Shaping a nanobody against ribosomal protein bS20

The target is bS20, a protein of the bacterial small ribosomal subunit. The site is a mostly helical surface where a hydrophobic patch lies among charged and polar side chains. The binder is a nanobody of 118 residues, with numbering sequential along each chain. All structures and effects described here come from computation rather than experiment.

Target sequence: MAKRIKSGLKRRRQNEVRRNRNRAVRTRVRNAIKVLRAAITSGDAGQVKELLPRTVSVIEGGVRKGVFQRNTASRYKSRLTVQANAVLQPKQS

Starting nanobody: QVQLVETGGGLVQAGGSLRLSCATSGFIENVLYTGWYRQAPGKERELVASIIVVGAPNYADSVKGRFTISRDNAKNTISLEMNSLKPDDTAVYYCNIISLSDGITSNWGQGTQVTVSS

In silico complex, binder last:
Amino acid sequence: MAKRIKSGLKRRRQNEVRRNRNRAVRTRVRNAIKVLRAAITSGDAGQVKELLPRTVSVIEGGVRKGVFQRNTASRYKSRLTVQANAVLQPKQS
Amino acid sequence: QVQLVETGGGLVQAGGSLRLSCATSGFIENVLYTGWYRQAPGKERELVASIIVVGAPNYADSVKGRFTISRDNAKNTISLEMNSLKPDDTAVYYCNIISLSDGITSNWGQGTQVTVSS
């Protein structure tokens, strides 16, 4: 019992550190998406061109760190790419 | 409304150095993006350097290794250190901040002129 309690306390502290890191990674990914969407909404093609590949890279980093599911990341990347391309290559109907 | 003010521009000889600073007129919550852009006469505004949230800086290929962007969160200032300046670096330099406060807002400064003589 005492060994379990000490081992459990150490594992709880390590789990808290891991959860805090994972939350920070999730927040970074979500905020990067918000920044790209702001540039898309403003219609700033130069900014969208810069931000799209960087935002995709941040999303992929979240998947590699196990904080962001691959299927979710694929949907975000696809939707963001379509939206960004509408700004970068505006075509009529 | 927050205002951005660029300082540190001016005339410099090729090979010289300048340091630009971008200060805010008030407190800005939750800065998500900071960037320096430049626009030469007759050209589109182009990226020079940027930082998304908390991450490694990104640089345009033309300035990589010569320019350094930094951000001091405590002072709410963004700096661009420019070394080994070339005549092609002549432009008006603008700072940009995207922040989350009452919605997402993008703010641009009025610009500071950098002129690099040959």

In the starting model, the binder's Leu32, Tyr33 and Ile52 cover the target's hydrophobic Ala32, Val35 and Leu51. The binder's Tyr33, Ser50 and Asn58 hydrogen-bond to target Glu50, while its CDR2 loop also reaches target Arg28 and Arg54, and its CDR3 meets target Lys34, Ala38 and Gln47. Each mutant is made from the running best, initially this design, and compared with it. Mutations always refer to the binder.

The first mutant pairs Y33N in CDR1 with N58W in CDR2, and is predicted to be a much weaker binder. Tyr33 lies against target Val35 and Leu51 while bonding to Glu50, and Asn58 bonds to the same glutamate beside target Arg54. The mutant has no reliable modelled placement, and the pair alone cannot tell us which change is responsible.

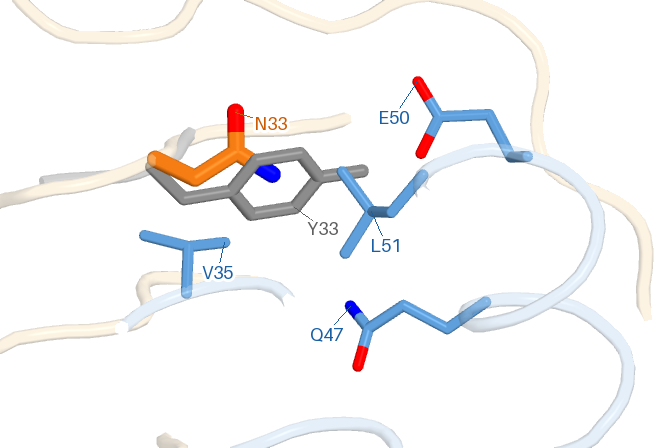
Y33N laid onto the earlier pose near target Val35, Gln47, Glu50 and Leu51, with the old side chain gray, the new one orange and target residues blue. Each close-up shows one of several predicted models, with close polar atoms joined by dashes; some don't hold up in repeat predictions, and the text doesn't count them.

Combining N58Y with N96D in CDR3 would, on this prediction, make binding far weaker. Asn58 hydrogen-bonds to target Glu50, and Asn96 to target Gln47. The bulk of tyrosine or a new negative charge near an already acidic region could be at fault, but the model cannot place this mutant with confidence.

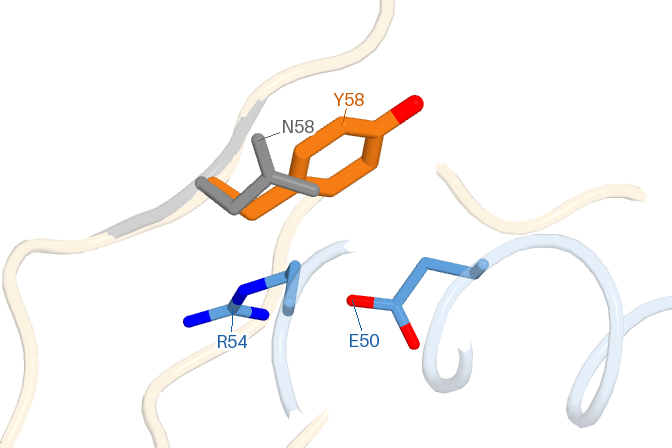
N58Y laid onto the earlier pose, with target Glu50 and Arg54.

With Y33D alone, the calculations indicate that complex formation is strongly disfavored. No dependable pose emerges. Aspartate lacks the ring that covers target Val35 and Leu51, and its charge would be expected to repel Glu50, the residue to which tyrosine donates a hydrogen bond.

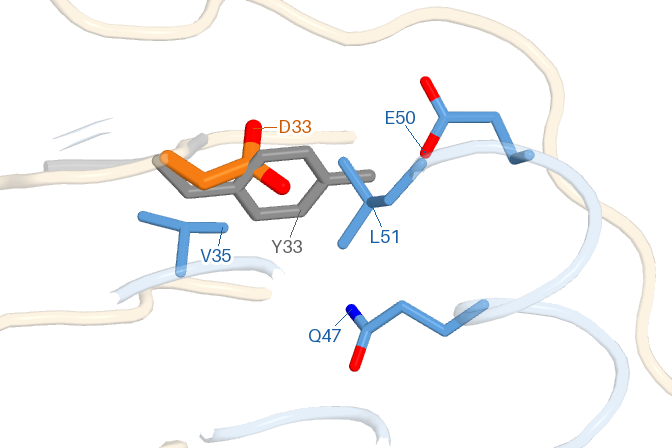
Y33D laid onto the earlier pose, with target Val35, Gln47, Glu50 and Leu51.

Set against the running best, N96S gives weaker predicted binding, and its position on the target is uncertain. Serine can form hydrogen bonds, but it is shorter than asparagine and may fall short of target Gln47.

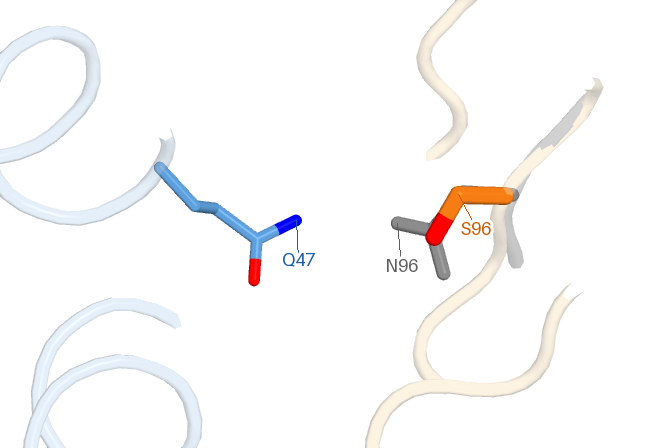
N96S laid onto the earlier pose, with target Gln47.

As a variant of the running best, Y33L is predicted to bind far more weakly, with no settled arrangement of the complex. Leucine could in principle suit target Val35 and Leu51, but it has neither the flat ring nor the hydroxyl that reaches Glu50. Hydrophobic character alone seems insufficient here.

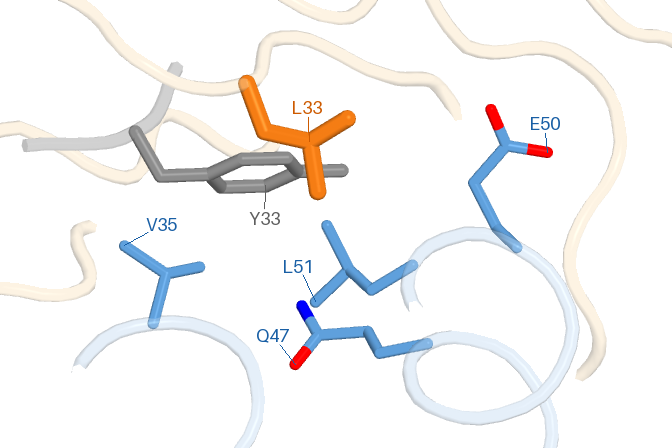
Y33L beside target Val35, Gln47, Glu50 and Leu51.

Y33K is also expected to make binding much weaker. Lysine could form a salt bridge with target Glu50, yet no convincing pose appears. A flexible, charged chain is probably a poor substitute for a rigid ring over Val35 and Leu51.

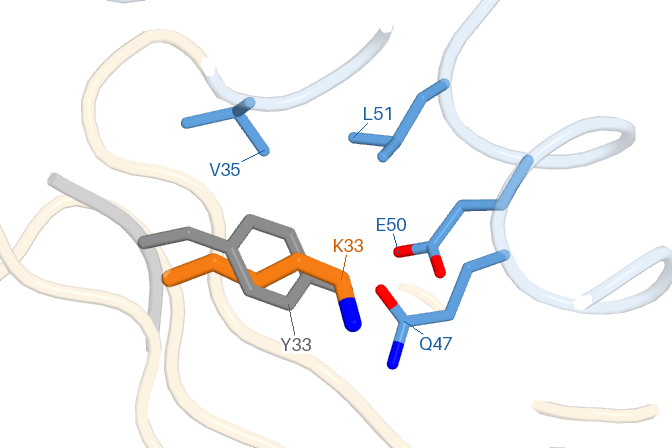
Y33K beside target Val35, Gln47, Glu50 and Leu51.

Taken by itself, Y33N strongly disfavors the complex in the calculations and leaves its geometry unresolved. Asparagine can donate a hydrogen bond, but is likely too short to bridge target Val35, Leu51 and Glu50. This mutation is enough to produce a loss like the first mutant's, so the effect of N58W remains unknown.

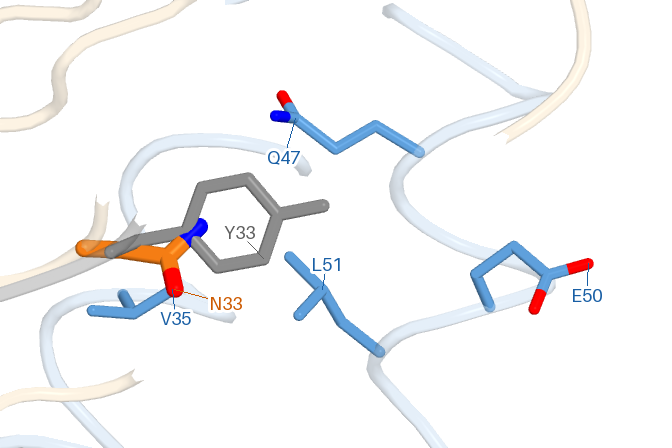
Y33N beside target Val35, Gln47, Glu50 and Leu51.

Y33D together with I104E in CDR3 compares as far weaker than the running best in predicted binding. Ile104 normally rests against target Lys34 and Ala38, and glutamate might pair with that lysine, but the mutant cannot be placed reliably. Since Y33D is so costly alone, we learn little about position 104.

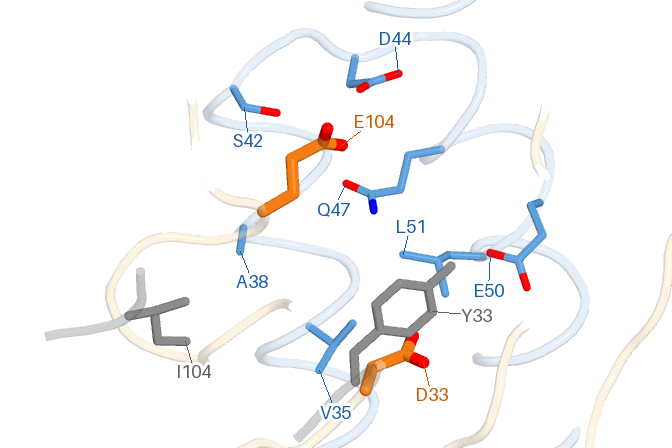
Y33D and I104E laid onto the earlier pose, with target residues including Val35, Ala38, Glu50 and Leu51.

The Y33F mutant is predicted to be a weaker binder, though the loss is smaller than for the other replacements of Tyr33. Phenylalanine keeps the ring and drops only the hydroxyl that bonds to target Glu50. The pose is uncertain, but the ranking suggests that ring and hydroxyl both contribute.

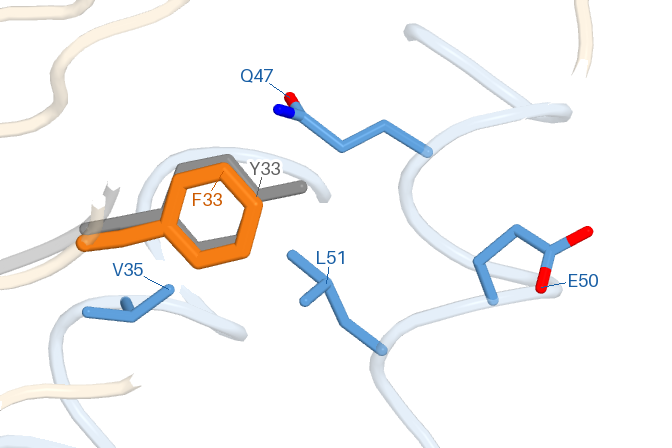
Y33F beside target Val35, Gln47, Glu50 and Leu51.

Two CDR2 mutations, V54G and N58V, would together make binding stronger on this prediction. Gly54 keeps the hydrogen bond to target Arg28, which comes from the backbone and needs no side chain. Val58 gives up the bond to target Glu50 but still leans against Arg54, whose long side chain offers some nonpolar surface. Glycine may relax the loop, or valine may fit better; the contacts do not explain the gain or assign it to either. Both mutations enter the running best.

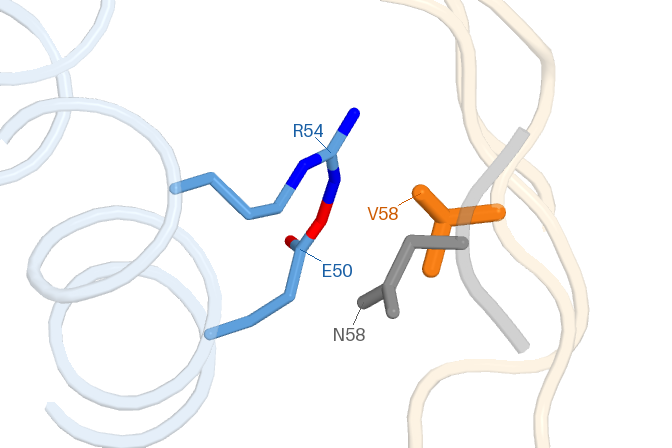
N58V beside target Glu50 and Arg54.

For L32I in CDR1, the calculations indicate a roughly neutral effect on complex formation. Isoleucine touches target Asn31, Lys34 and Val35, just as leucine does in the running best, and the binder's Ile52 picks up a contact with Asn31. This spot seems to accept either branching pattern, and Leu32 stays.

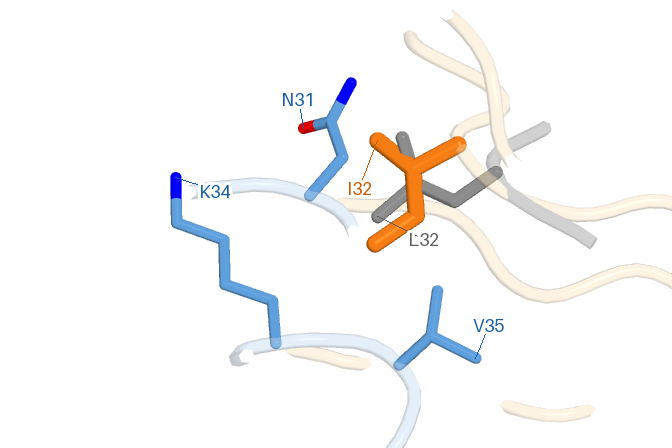
L32I beside target Asn31, Lys34 and Val35.

Measured against the running best in the model, Y33G with I104T is far weaker and has no trustworthy pose. Glycine removes everything Tyr33 offers to target Val35, Leu51 and Glu50, while threonine presents less hydrophobic surface to Lys34 and Ala38. Earlier results make position 33 the likelier cause, but I104T is not tested alone.

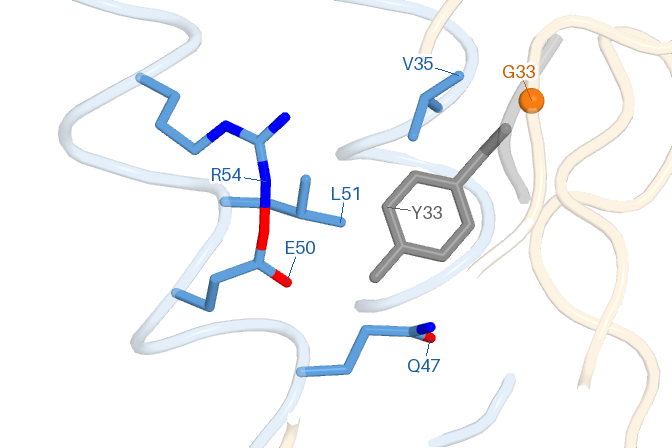
Y33G laid onto the earlier pose, with target Val35, Gln47, Glu50, Leu51 and Arg54.

A mutant carrying I52V and G54T in CDR2 is predicted to bind much more weakly, and its docking is unresolved. Valine shortens a side chain that reaches target Leu51 and Arg54, and threonine might constrain the backbone that bonds to Arg28. However, the similarly branched Val54 is tolerated in the starting design, so branching alone is a doubtful explanation.

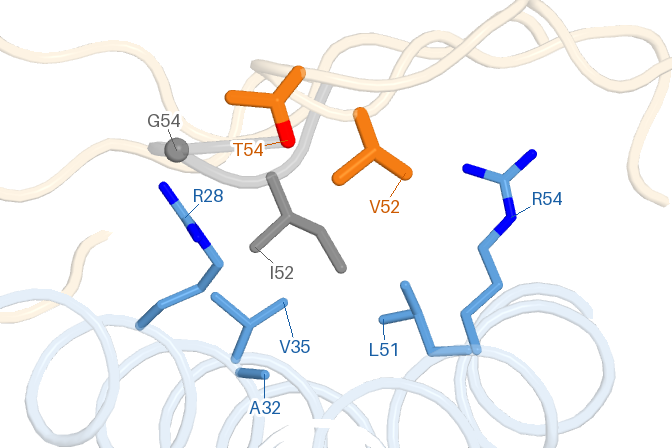
I52V and G54T beside target Arg28, Ala32, Val35, Leu51 and Arg54.

G55V, also in CDR2, is expected to make binding stronger. Gly55 has no consistent contact with the target, whereas valine nestles against target Arg28 and Val58. The gain plausibly comes from burying nonpolar surface that the binder previously left unused. This single mutation is carried into the running best.

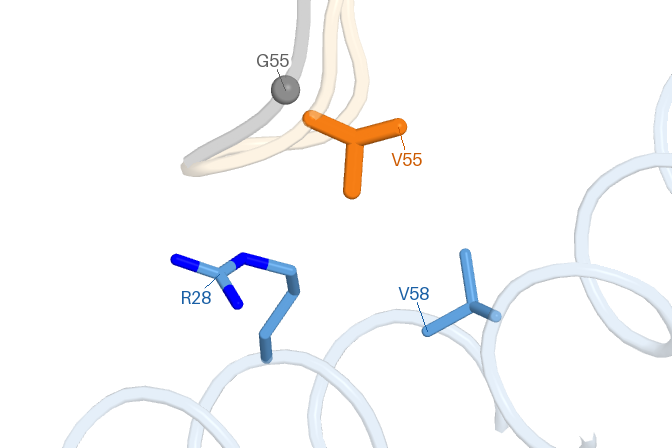
G55V beside target Arg28 and Val58.

Tried on this updated design, Y33F disfavors the complex in the calculations. This time the contacts can be read: the ring still covers target Val35 and Leu51, but its bond to Glu50 is gone. The binder's Tyr37 and Ser50 also lose their bonds to Glu50, and Leu32 loses touch with Val35. The hydroxyl therefore seems to help organize a wider network around the glutamate.

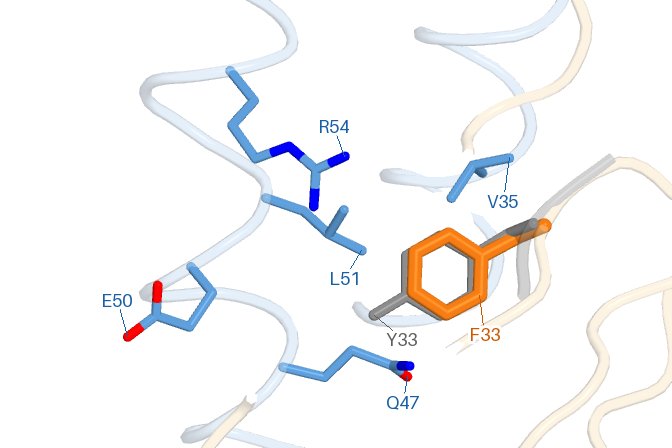
Y33F beside target Val35, Gln47, Glu50, Leu51 and Arg54.

S50V in CDR2 with S106R in CDR3 comes out far weaker than the running best in predicted binding. Ser50 hydrogen-bonds to target Glu50 and Arg54, which a valine side chain cannot do. Ser106 only grazes target Gln47, and arginine may be too large there. With both changed and no credible pose, their shares of the loss are unknown.

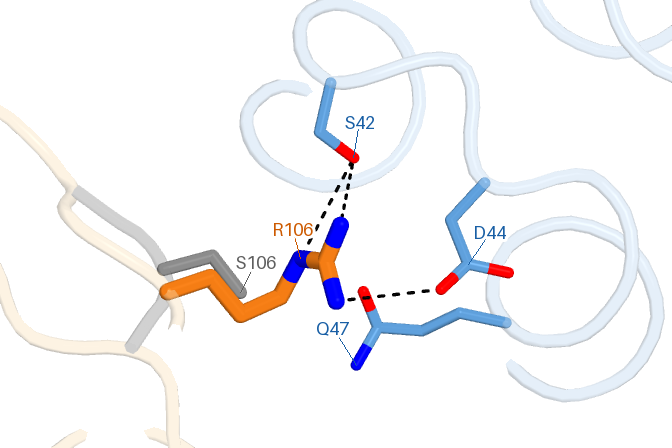
S106R beside target Ser42, Asp44 and Gln47.

With I98L and I104F, both in CDR3, the nanobody is predicted to be a weaker binder. Position 98 moves from target Ala38 to Ala39 and Gln47, while position 104 keeps Ala38 but trades Lys34 for Thr41. In the binder's CDR2, Ser50 gains a backbone bond to target Arg54, Ile52 gains contacts with Asn31 and Val35, and Val53 loses Asn31. These shifts do not clearly explain the loss, but they show that new contacts need not mean a better fit.

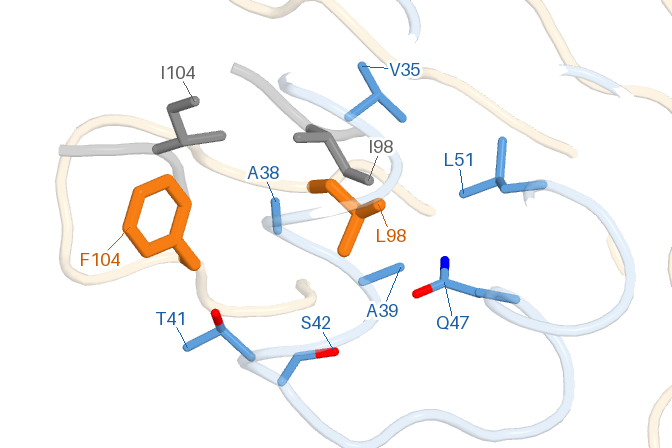
I98L and I104F beside target residues including Ala38, Ala39, Thr41 and Gln47.

I52L in CDR2 with S106N in CDR3 would, on this prediction, strengthen binding. Position 52 keeps target Ala32 and exchanges Leu51 and Arg54 for Val35. Where serine only brushes target Gln47, the longer Asn106 hydrogen-bonds to both Gln47 and Ser42. Elsewhere, the binder's Ala56 makes a backbone bond to target Arg54, Ile98 reaches Val35 and Trp108 meets Gln47, although Leu32 parts from Lys34 and Val55 from target Val58. The new polar bonds are a plausible source of the gain, but neither mutation is isolated. Both join the running best.

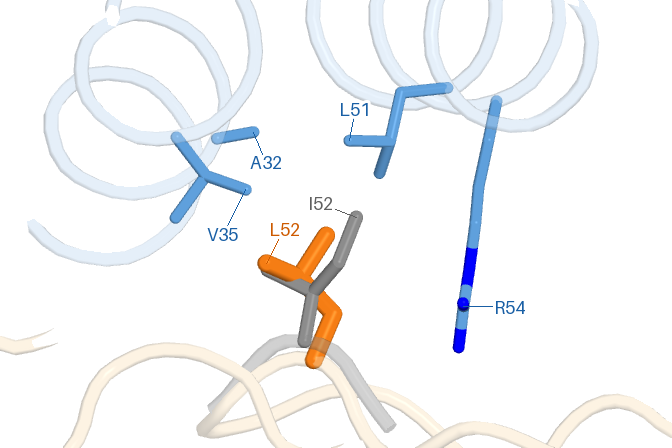
I52L beside target Ala32, Val35, Leu51 and Arg54.

For V31I in CDR1 with P57T in CDR2, the calculations indicate little effect on complex formation. Position 31 has no steady contact before or after, and Thr57 only skims target Arg54, where proline had no lasting contact. The binder's Leu52 shifts from target Ala32 to Arg54. Both mutations sit at the margin, which probably explains the tie, and neither is kept.

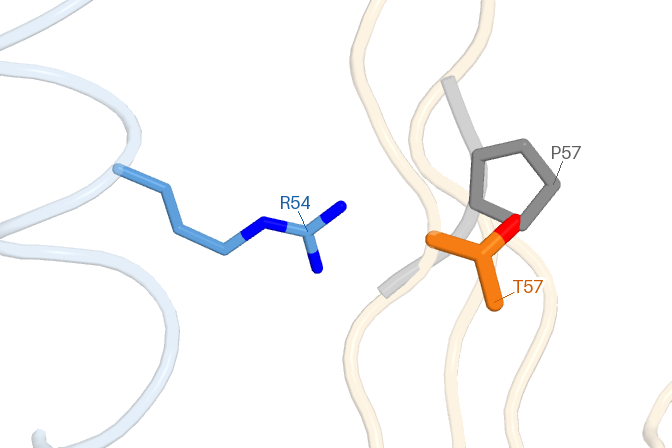
P57T beside target Arg54.

The overall best design carries I52L, V54G, G55V, N58V and S106N. It is predicted to bind far better than the starting nanobody, with a confidently modelled interface.

Final nanobody: QVQLVETGGGLVQAGGSLRLSCATSGFIENVLYTGWYRQAPGKERELVASILVGVAPVYADSVKGRFTISRDNAKNTISLEMNSLKPDDTAVYYCNIISLSDGITNNWGQGTQVTVSS

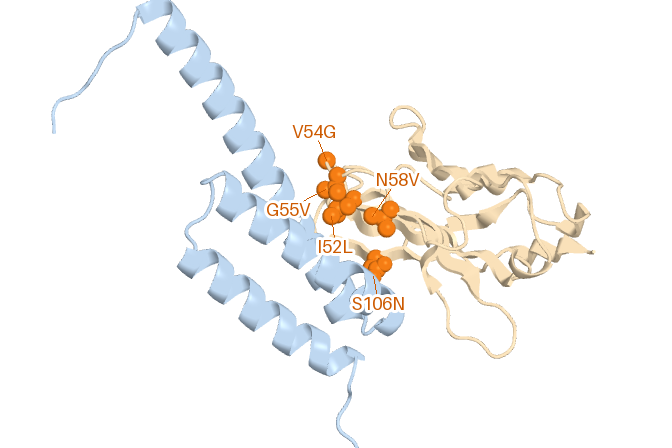
The whole final complex, with the target pale blue, the binder pale orange and side chains that differ from the start as orange spheres.

The predictions favor, above all, tyrosine at binder position 33, with its ring over target Val35 and Leu51 and its hydroxyl on Glu50. Small, aliphatic and charged replacements all fare very poorly, and even phenylalanine falls short. The binder's Tyr37 and Ser50 complete the hydrogen bonding around Glu50, so their hydroxyls look worth keeping, whereas the bond from Asn58 appears dispensable.

Around that center, the favored design covers the target's helical surface with medium-sized aliphatic side chains: leucine or isoleucine at 32, leucine at 52, and isoleucine at 98 and 104. Valines at 55 and 58 rest against target Arg28 and Arg54, which also take backbone bonds from the binder's Gly54 and Ala56. At the polar edge, asparagines at 96 and 106 engage target Gln47, the latter also reaching Ser42, and framework Arg45 pairs with target Asp44. The predictions argue against replacing Tyr33, shortening Asn96 to serine, or combining leucine at 98 with phenylalanine at 104. They also discourage the pairs I52V with G54T, S50V with S106R, and N58Y with N96D, although the responsible member of each remains uncertain.